Client: The target is a DUF1573 domain-containing protein from Bacteroides, possibly just one domain of it: MRKIILLLLLQCSLAAVGQEKPKIFFSNKTIDLGIIPSEKTPCVSVNFIFSNKGKTPLVIYDVKASCGCTVPTWPKAPIKPDGKSLIKVDFETKKQKGVFTKTIFVESNANEDVILLKLKGKVE

The starting design is a 64-residue helical minibinder: GLNPEEEEEELDRNLARMLKDSRLRRLFYRYMEREGEEVIPELTRRFAEGPEAFERFLERADQQ

Structure prediction before any mutation:
Amino acid sequence: MRKIILLLLLQCSLAAVGQEKPKIFFSNKTIDLGIIPSEKTPCVSVNFIFSNKGKTPLVIYDVKASCGCTVPTWPKAPIKPDGKSLIKVDFETKKQKGVFTKTIFVESNANEDVILLKLKGKVE
Amino acid sequence: GLNPEEEEEELDRNLARMLKDSRLRRLFYRYMEREGEEVIPELTRRFAEGPEAFERFLERADQQ
Repeated sequence: MRKIILLLLLQCSLAAVGQEKPKIFFSNKTIDLGIIPSEKTPCVSVNFIFSNKGKTPLVIYDVKASCGCTVPTWPKAPIKPDGKSLIKVDFETKKQKGVFTKTIFVESNANEDVILLKLKGKVE
Repeated sequence: GLNPEEEEEELDRNLARMLKDSRLRRLFYRYMEREGEEVIPELTRRFAEGPEAFERFLERADQQ
């Protein structure tokens, strides 16, 4: 009787510890656009595709770019377990010259980590 | 040794780890918005293993 009660208490403790945050996975965290002829391409749009590999709904809280020339758009609704979605990034080329790296910071309920995405290229 | 791509990935992981702290993250975003994105690689490299020094630096910069 005492051993059974002890096992039940232990199982309850393990169940409580088993609550996990969602797991966000990006197929590519860096997109290199190569050479961009700015006269022909005033704006470029790219998609950072991701999935929720966890067992709880994933929420993107905020997406911040290192430059105002870089405008992210992201889903506001929760992403279900095994669900897939994308962060769209619009990049204005007019005021860029030469090699660039833009950093996009993704805040979510996944492990409370900030994920860094990179957009690279060269504007000519 | 580490090639440039591998070094960048390591710096990004270190920065992401430090930015888990929401207070440090907010200080960092304000600093970046003021100083420009060009500061990111230098700061990340300079403070890669010292989150307390990073926070103190950002706190002082935020008072200016």

Where does it sit?

Consultant: Mostly against the target's strands, where hydrophobic Phe105, Val114 and Leu116 lie among charged residues. Every structure and effect on binding here is a computed guess, presumably reasonable but not measured.

The binder's Leu15, Leu19, Phe28, Tyr29 and Met32 cover that hydrophobic patch. Its Glu8, Asp12 and Glu37 form salt bridges with target lysines, and its Arg25 with target Glu107.

Client: What does Y29I do to binding?

Consultant: A steep predicted decline. Tyr29, on the binder's second helix, lies against target Lys64 and Phe105 and hydrogen-bonds to Glu107. Isoleucine has neither ring nor hydroxyl, which may be why the mutant cannot be placed reliably.

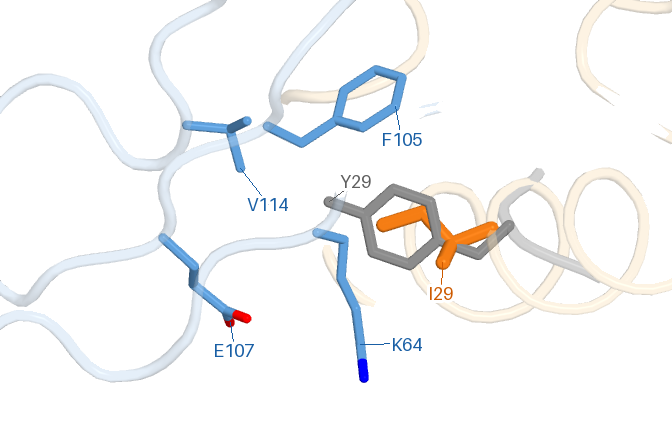
Y29I beside target Lys64, Phe105 and Glu107, with the old side chain gray, the new one orange and target residues blue. The close-ups each come from a single predicted structure, whose polar contacts are dashed; the text counts only contacts that most of the models share.

Client: Is binding better after K20H+M32I+I40Y, or not?

Consultant: Not; it is predicted to be much worse, with no dependable bound arrangement. Originally, binder Lys20 meets target Asp113, Met32 rests on target Ser66 and Phe105, and Ile40 only grazes the site. Branching at 32 or bulk at 40 could spoil the fit, but neither is isolated.

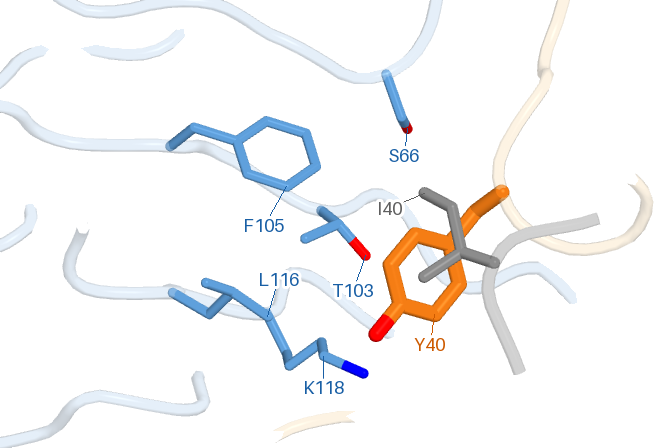
I40Y near target Ser66, Thr103 and Phe105.

Client: Is the A16L mutant a weaker or stronger partner?

Consultant: Stronger, the prediction suggests. Alanine on the binder's first helix hardly reaches target Val114 and Leu116, whereas leucine nestles against both, probably burying more hydrophobic surface. This becomes the best design so far.

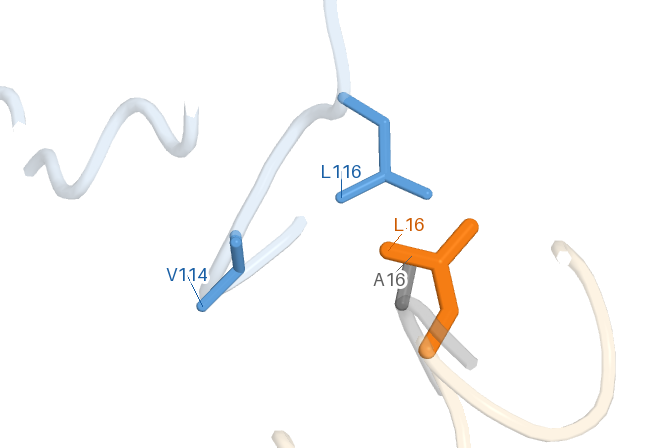
A16L beside target Val114 and Leu116.

Client: Is adding R25K+Y29R+M32E favourable or unfavourable?

Consultant: Highly unfavourable, as modelled. These second-helix binder residues normally engage target Glu107, Val114 and Phe105, and the mutant finds no convincing position. Putting two charges beside the target's phenyl ring is a plausible cause.

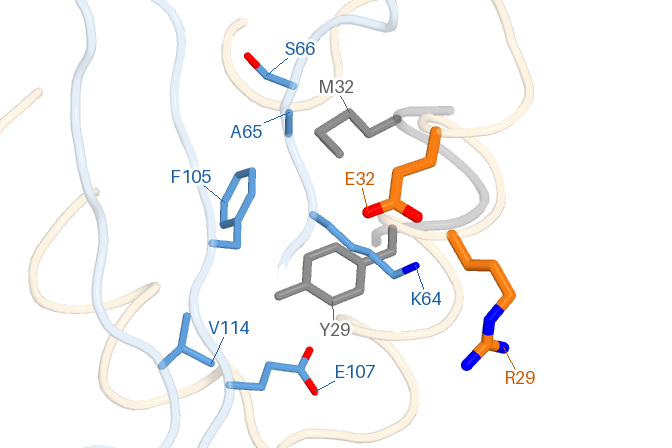
M32E and Y29R overlaid on the earlier pose, near target Lys64, Phe105 and Glu107.

Client: Does D12E+L15E+E33M retain less affinity than the best design so far?

Consultant: Yes, far less is predicted, and its placement is uncertain. Binder Asp12 and Glu33 pair with target Lys118 and Lys64 respectively, while Leu15 touches target Phe105 and Leu116. Burying a carboxylate at 15 and removing one at 33 could both cost.

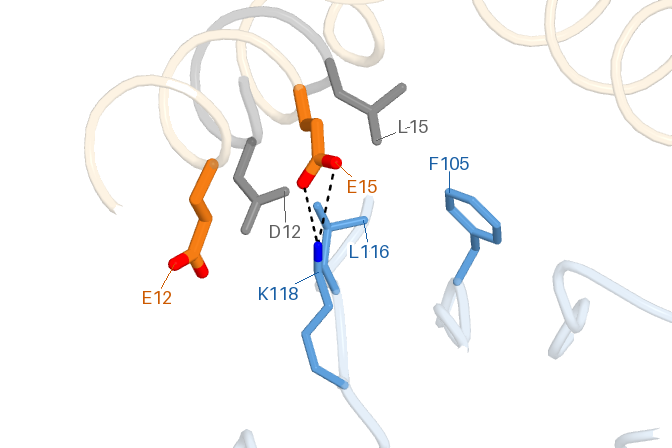
L15E and D12E near target Phe105, Leu116 and Lys118.

Client: Is binding enhanced by L16F?

Consultant: No, predicted binding is greatly diminished. Leucine fits against target Val114 and Leu116, but phenylalanine merely brushes Val114. The binder's Glu8 also loses its bridge to target Lys118, and its Leu19 loses contact with target Val114, suggesting the ring unsettles the helix's fit.

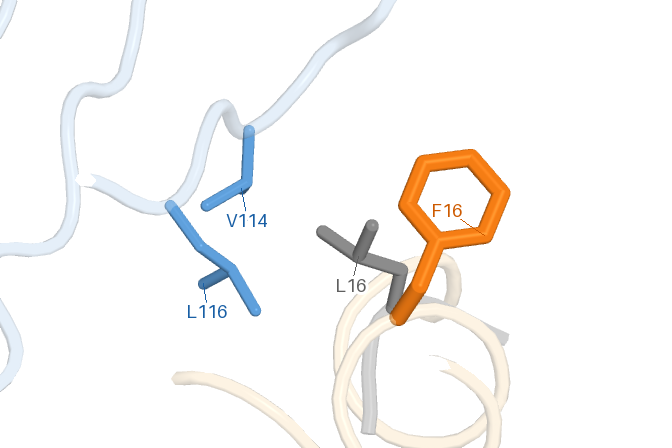
L16F beside target Val114 and Leu116.

Client: Briefly, what is the consequence of R23E+T44A+F54A?

Consultant: Essentially none is predicted, so the edits are not kept. None of these binder positions holds a lasting target contact, before or after. Elsewhere, binder Leu15 loses its packing and Glu37 switches to a backbone-to-backbone hydrogen bond with target Ser66.

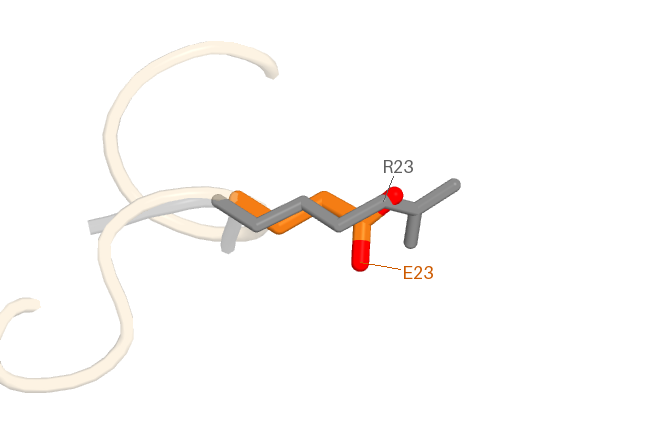
R23E, with no target residue close enough to draw.

Client: Does L15I+R25K+Y29K make binding better?

Consultant: No, far worse by prediction, with no trustworthy complex. The edits reshape the binder's contact with target Phe105 and Leu116 and replace two partners of target Glu107. Losing binder Tyr29 is a suspect, given Y29I, though the others may contribute.

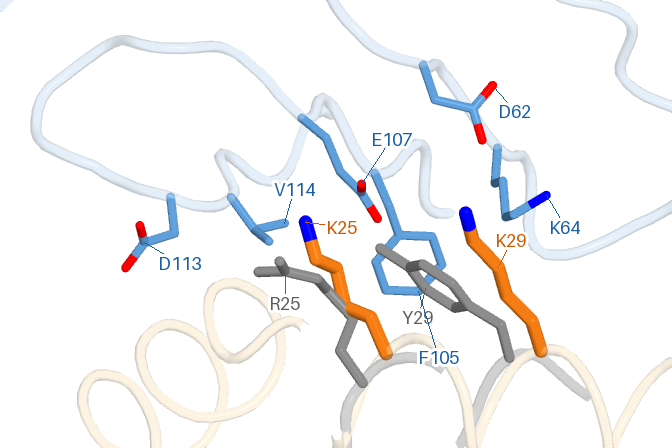
Y29K and R25K overlaid on the earlier pose, near target Lys64, Phe105 and Glu107.

Client: Is D12N+L16Y+K20Y a weaker or stronger partner?

Consultant: Much weaker, it appears from the modelling, and without a settled position. Asparagine cannot keep binder Asp12's salt bridge to target Lys118, and tyrosine puts a ring where phenylalanine fares badly. Binder Lys20 only skims target Asp113, so its share is unclear.

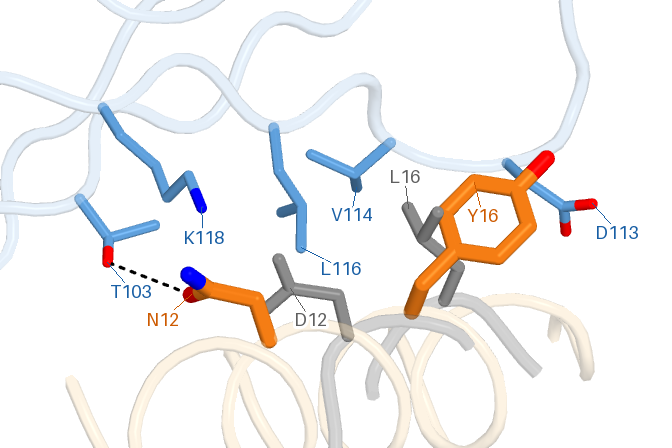
L16Y and D12N near target Val114, Leu116 and Lys118.

Client: Is G50D favourable or unfavourable?

Consultant: Neither; the prediction looks neutral, and glycine stays. This binder loop position makes no sustained target contact with either residue.

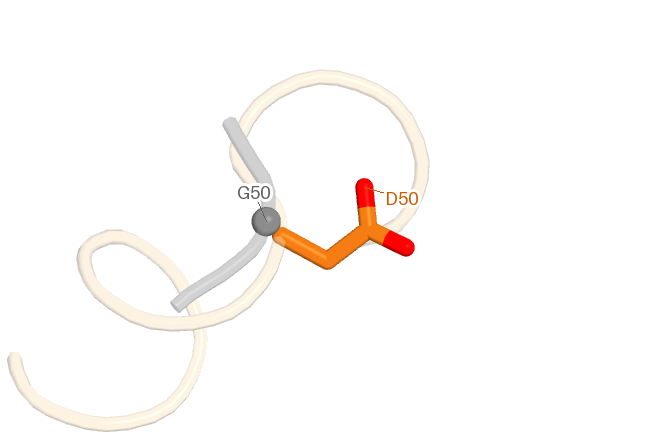
G50D, with no target residue within drawing range.

Client: Does M18L+E33D+E38Q retain less affinity than the best design so far?

Consultant: No, it is predicted to hold more, and all three edits carry forward alongside A16L. The shorter Asp33 on the binder's second helix keeps the salt bridge to target Lys64, while positions 18 and 38 have no persistent target contact either way. Binder Leu15 and Phe28 actually lose packing against target Phe105, so the contacts don't explain the gain.

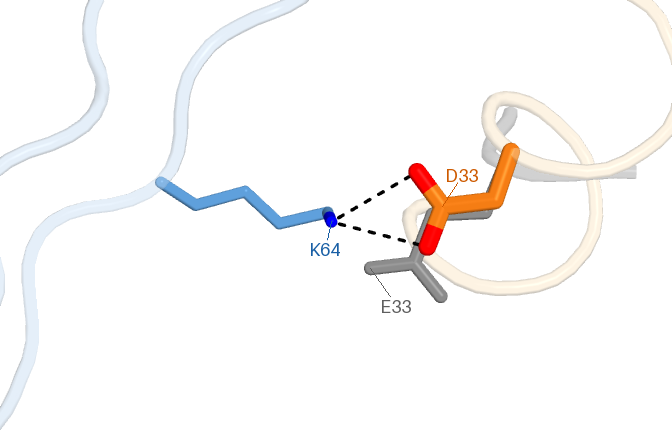
E33D beside target Lys64.

Client: Does L16R+K20R+E37M enhance binding?

Consultant: No, it sharply diminishes computed binding and leaves the docking uncertain. Arg16 brings charge to target Val114 and Leu116. Methionine cannot reproduce binder Glu37's hydrogen bond to target Ser66 and salt bridge to Lys102. Either change might outweigh the conservative swap at 20.

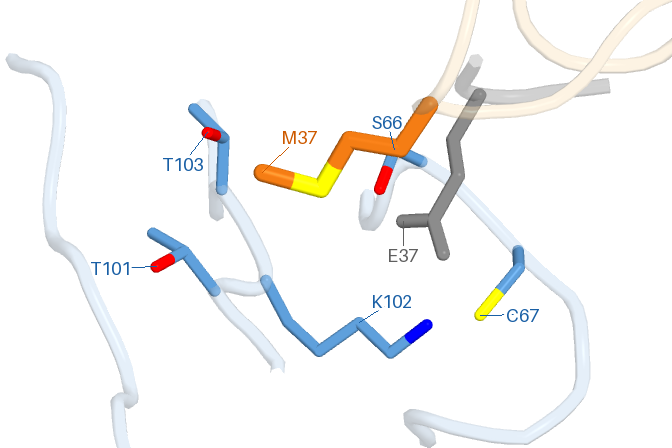
E37M near target Ser66, Cys67 and Lys102.

Client: How would you sum up the effect of Q63R?

Consultant: No appreciable predicted change, so it is not adopted. Near the end of the binder's fourth helix, neither glutamine nor arginine steadily engages the target.

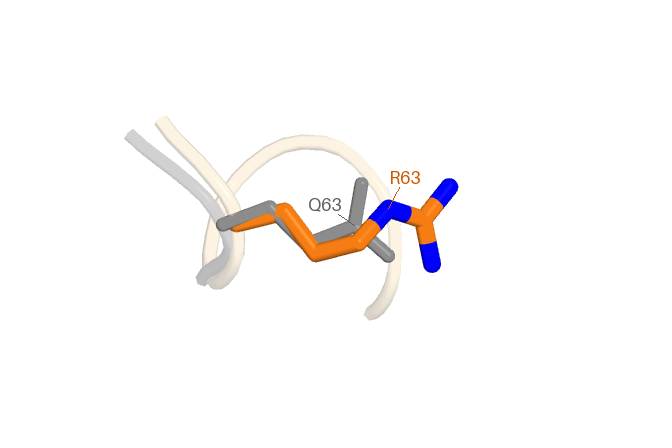
Q63R, with no target residue near enough to show.

Client: Is binding better after Y29L, or not?

Consultant: Not; it is expected to be worse. Leucine still lies against target Lys64 and Phe105 but loses the hydrogen bond to Glu107. New contacts, including a bridge from binder Arg25 to target Asp113, don't compensate. The drop is smaller than with isoleucine, perhaps because leucine suits the helix and its packing better.

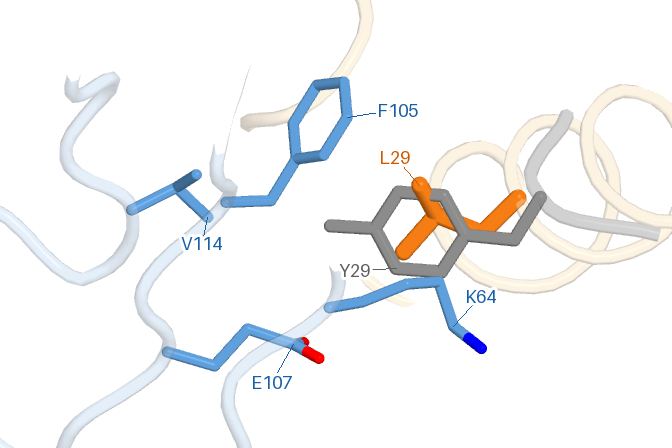
Y29L beside target Lys64, Phe105 and Glu107.

Client: Does E37W make a weaker or stronger partner?

Consultant: A far weaker one in the prediction, with no credible binding mode. Glu37, on the binder's third helix, makes polar contacts with target Ser66 and Lys102. Bulky, uncharged tryptophan probably cannot replace them and may crowd the site.

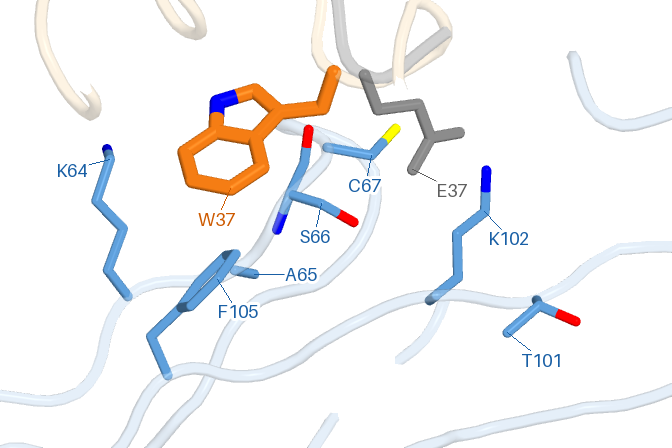
E37W overlaid on the earlier pose, near target Ser66 and Lys102.

Client: Would you call L16F+R26Q+E37A favourable or unfavourable?

Consultant: Strongly unfavourable, as computed, and the mutant has no reliable placement. It removes the charges that pair binder Arg26 with target Glu107 and binder Glu37 with target Lys102. Since L16F is damaging alone, the cost of those losses is unknown.

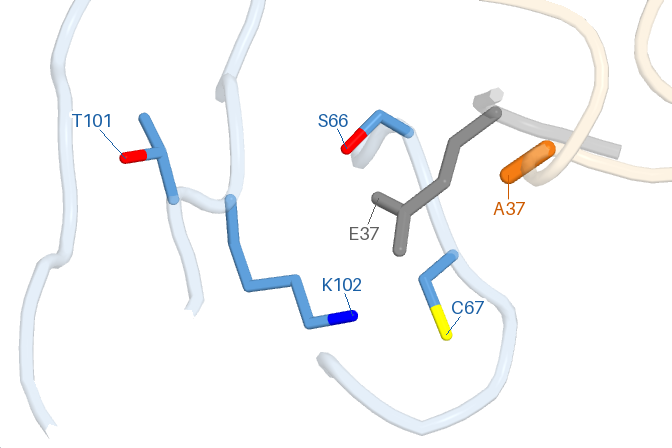
E37A overlaid on the earlier pose, near target Ser66 and Lys102.

Client: Does L19P retain less affinity than the best design so far?

Consultant: Yes, far less, the prediction says, with no well-defined complex. Binder Leu19 sits against target Phe105 and Val114. Proline likely sacrifices that packing and distorts the first helix, since it cannot donate a backbone hydrogen bond.

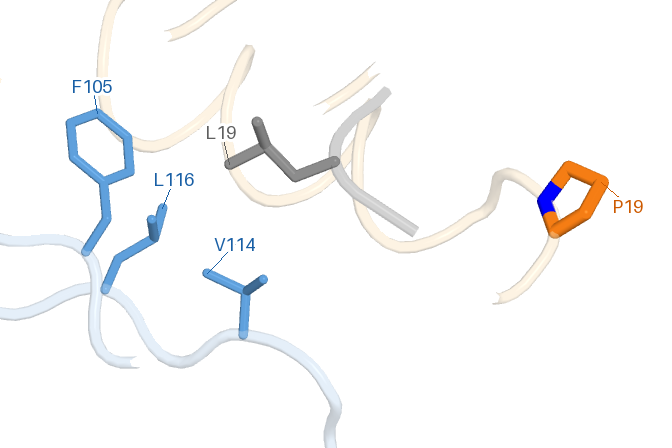
L19P overlaid on the earlier pose, near target Phe105, Val114 and Leu116.

Client: Which design is best overall?

Consultant: The one carrying A16L+M18L+E33D+E38Q, which has a confidently modelled interface and is predicted to bind better than the start: GLNPEEEEEELDRNLLRLLKDSRLRRLFYRYMDREGEQVIPELTRRFAEGPEAFERFLERADQQ

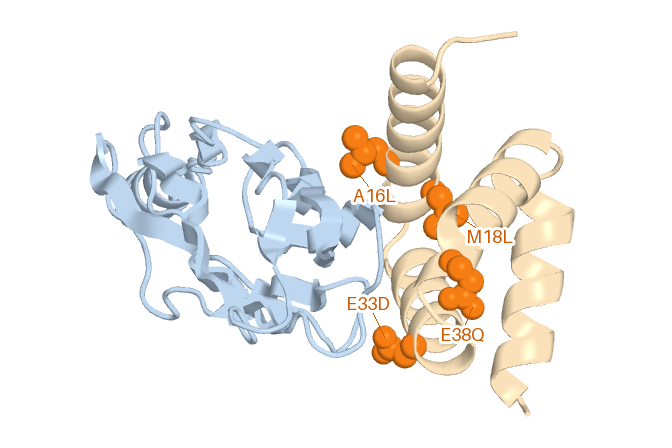
The final complex, with the target pale blue, the binder pale orange and side chains that differ from the start as orange spheres.

Client: What does this target want from a binder?

Consultant: The predictions favour aliphatic side chains over target Phe105, Val114 and Leu116, supplied by binder leucines 15, 16 and 19 and Met32. At binder position 29 they prefer tyrosine, which combines packing with a hydrogen bond to target Glu107.

Around that core, they favour complementary charges: binder Glu8 and Asp12 toward target Lys118 and its neighbour Lys120, an acid at 33 toward target Lys64, Glu37 toward target Ser66 and Lys102, and arginines 25 and 26 toward target Glu107. Of these, only position 37 is tested alone.

They argue against aromatic rings at 16, proline at 19, tryptophan at 37 and, judging only from combined edits, charges on the hydrophobic patch.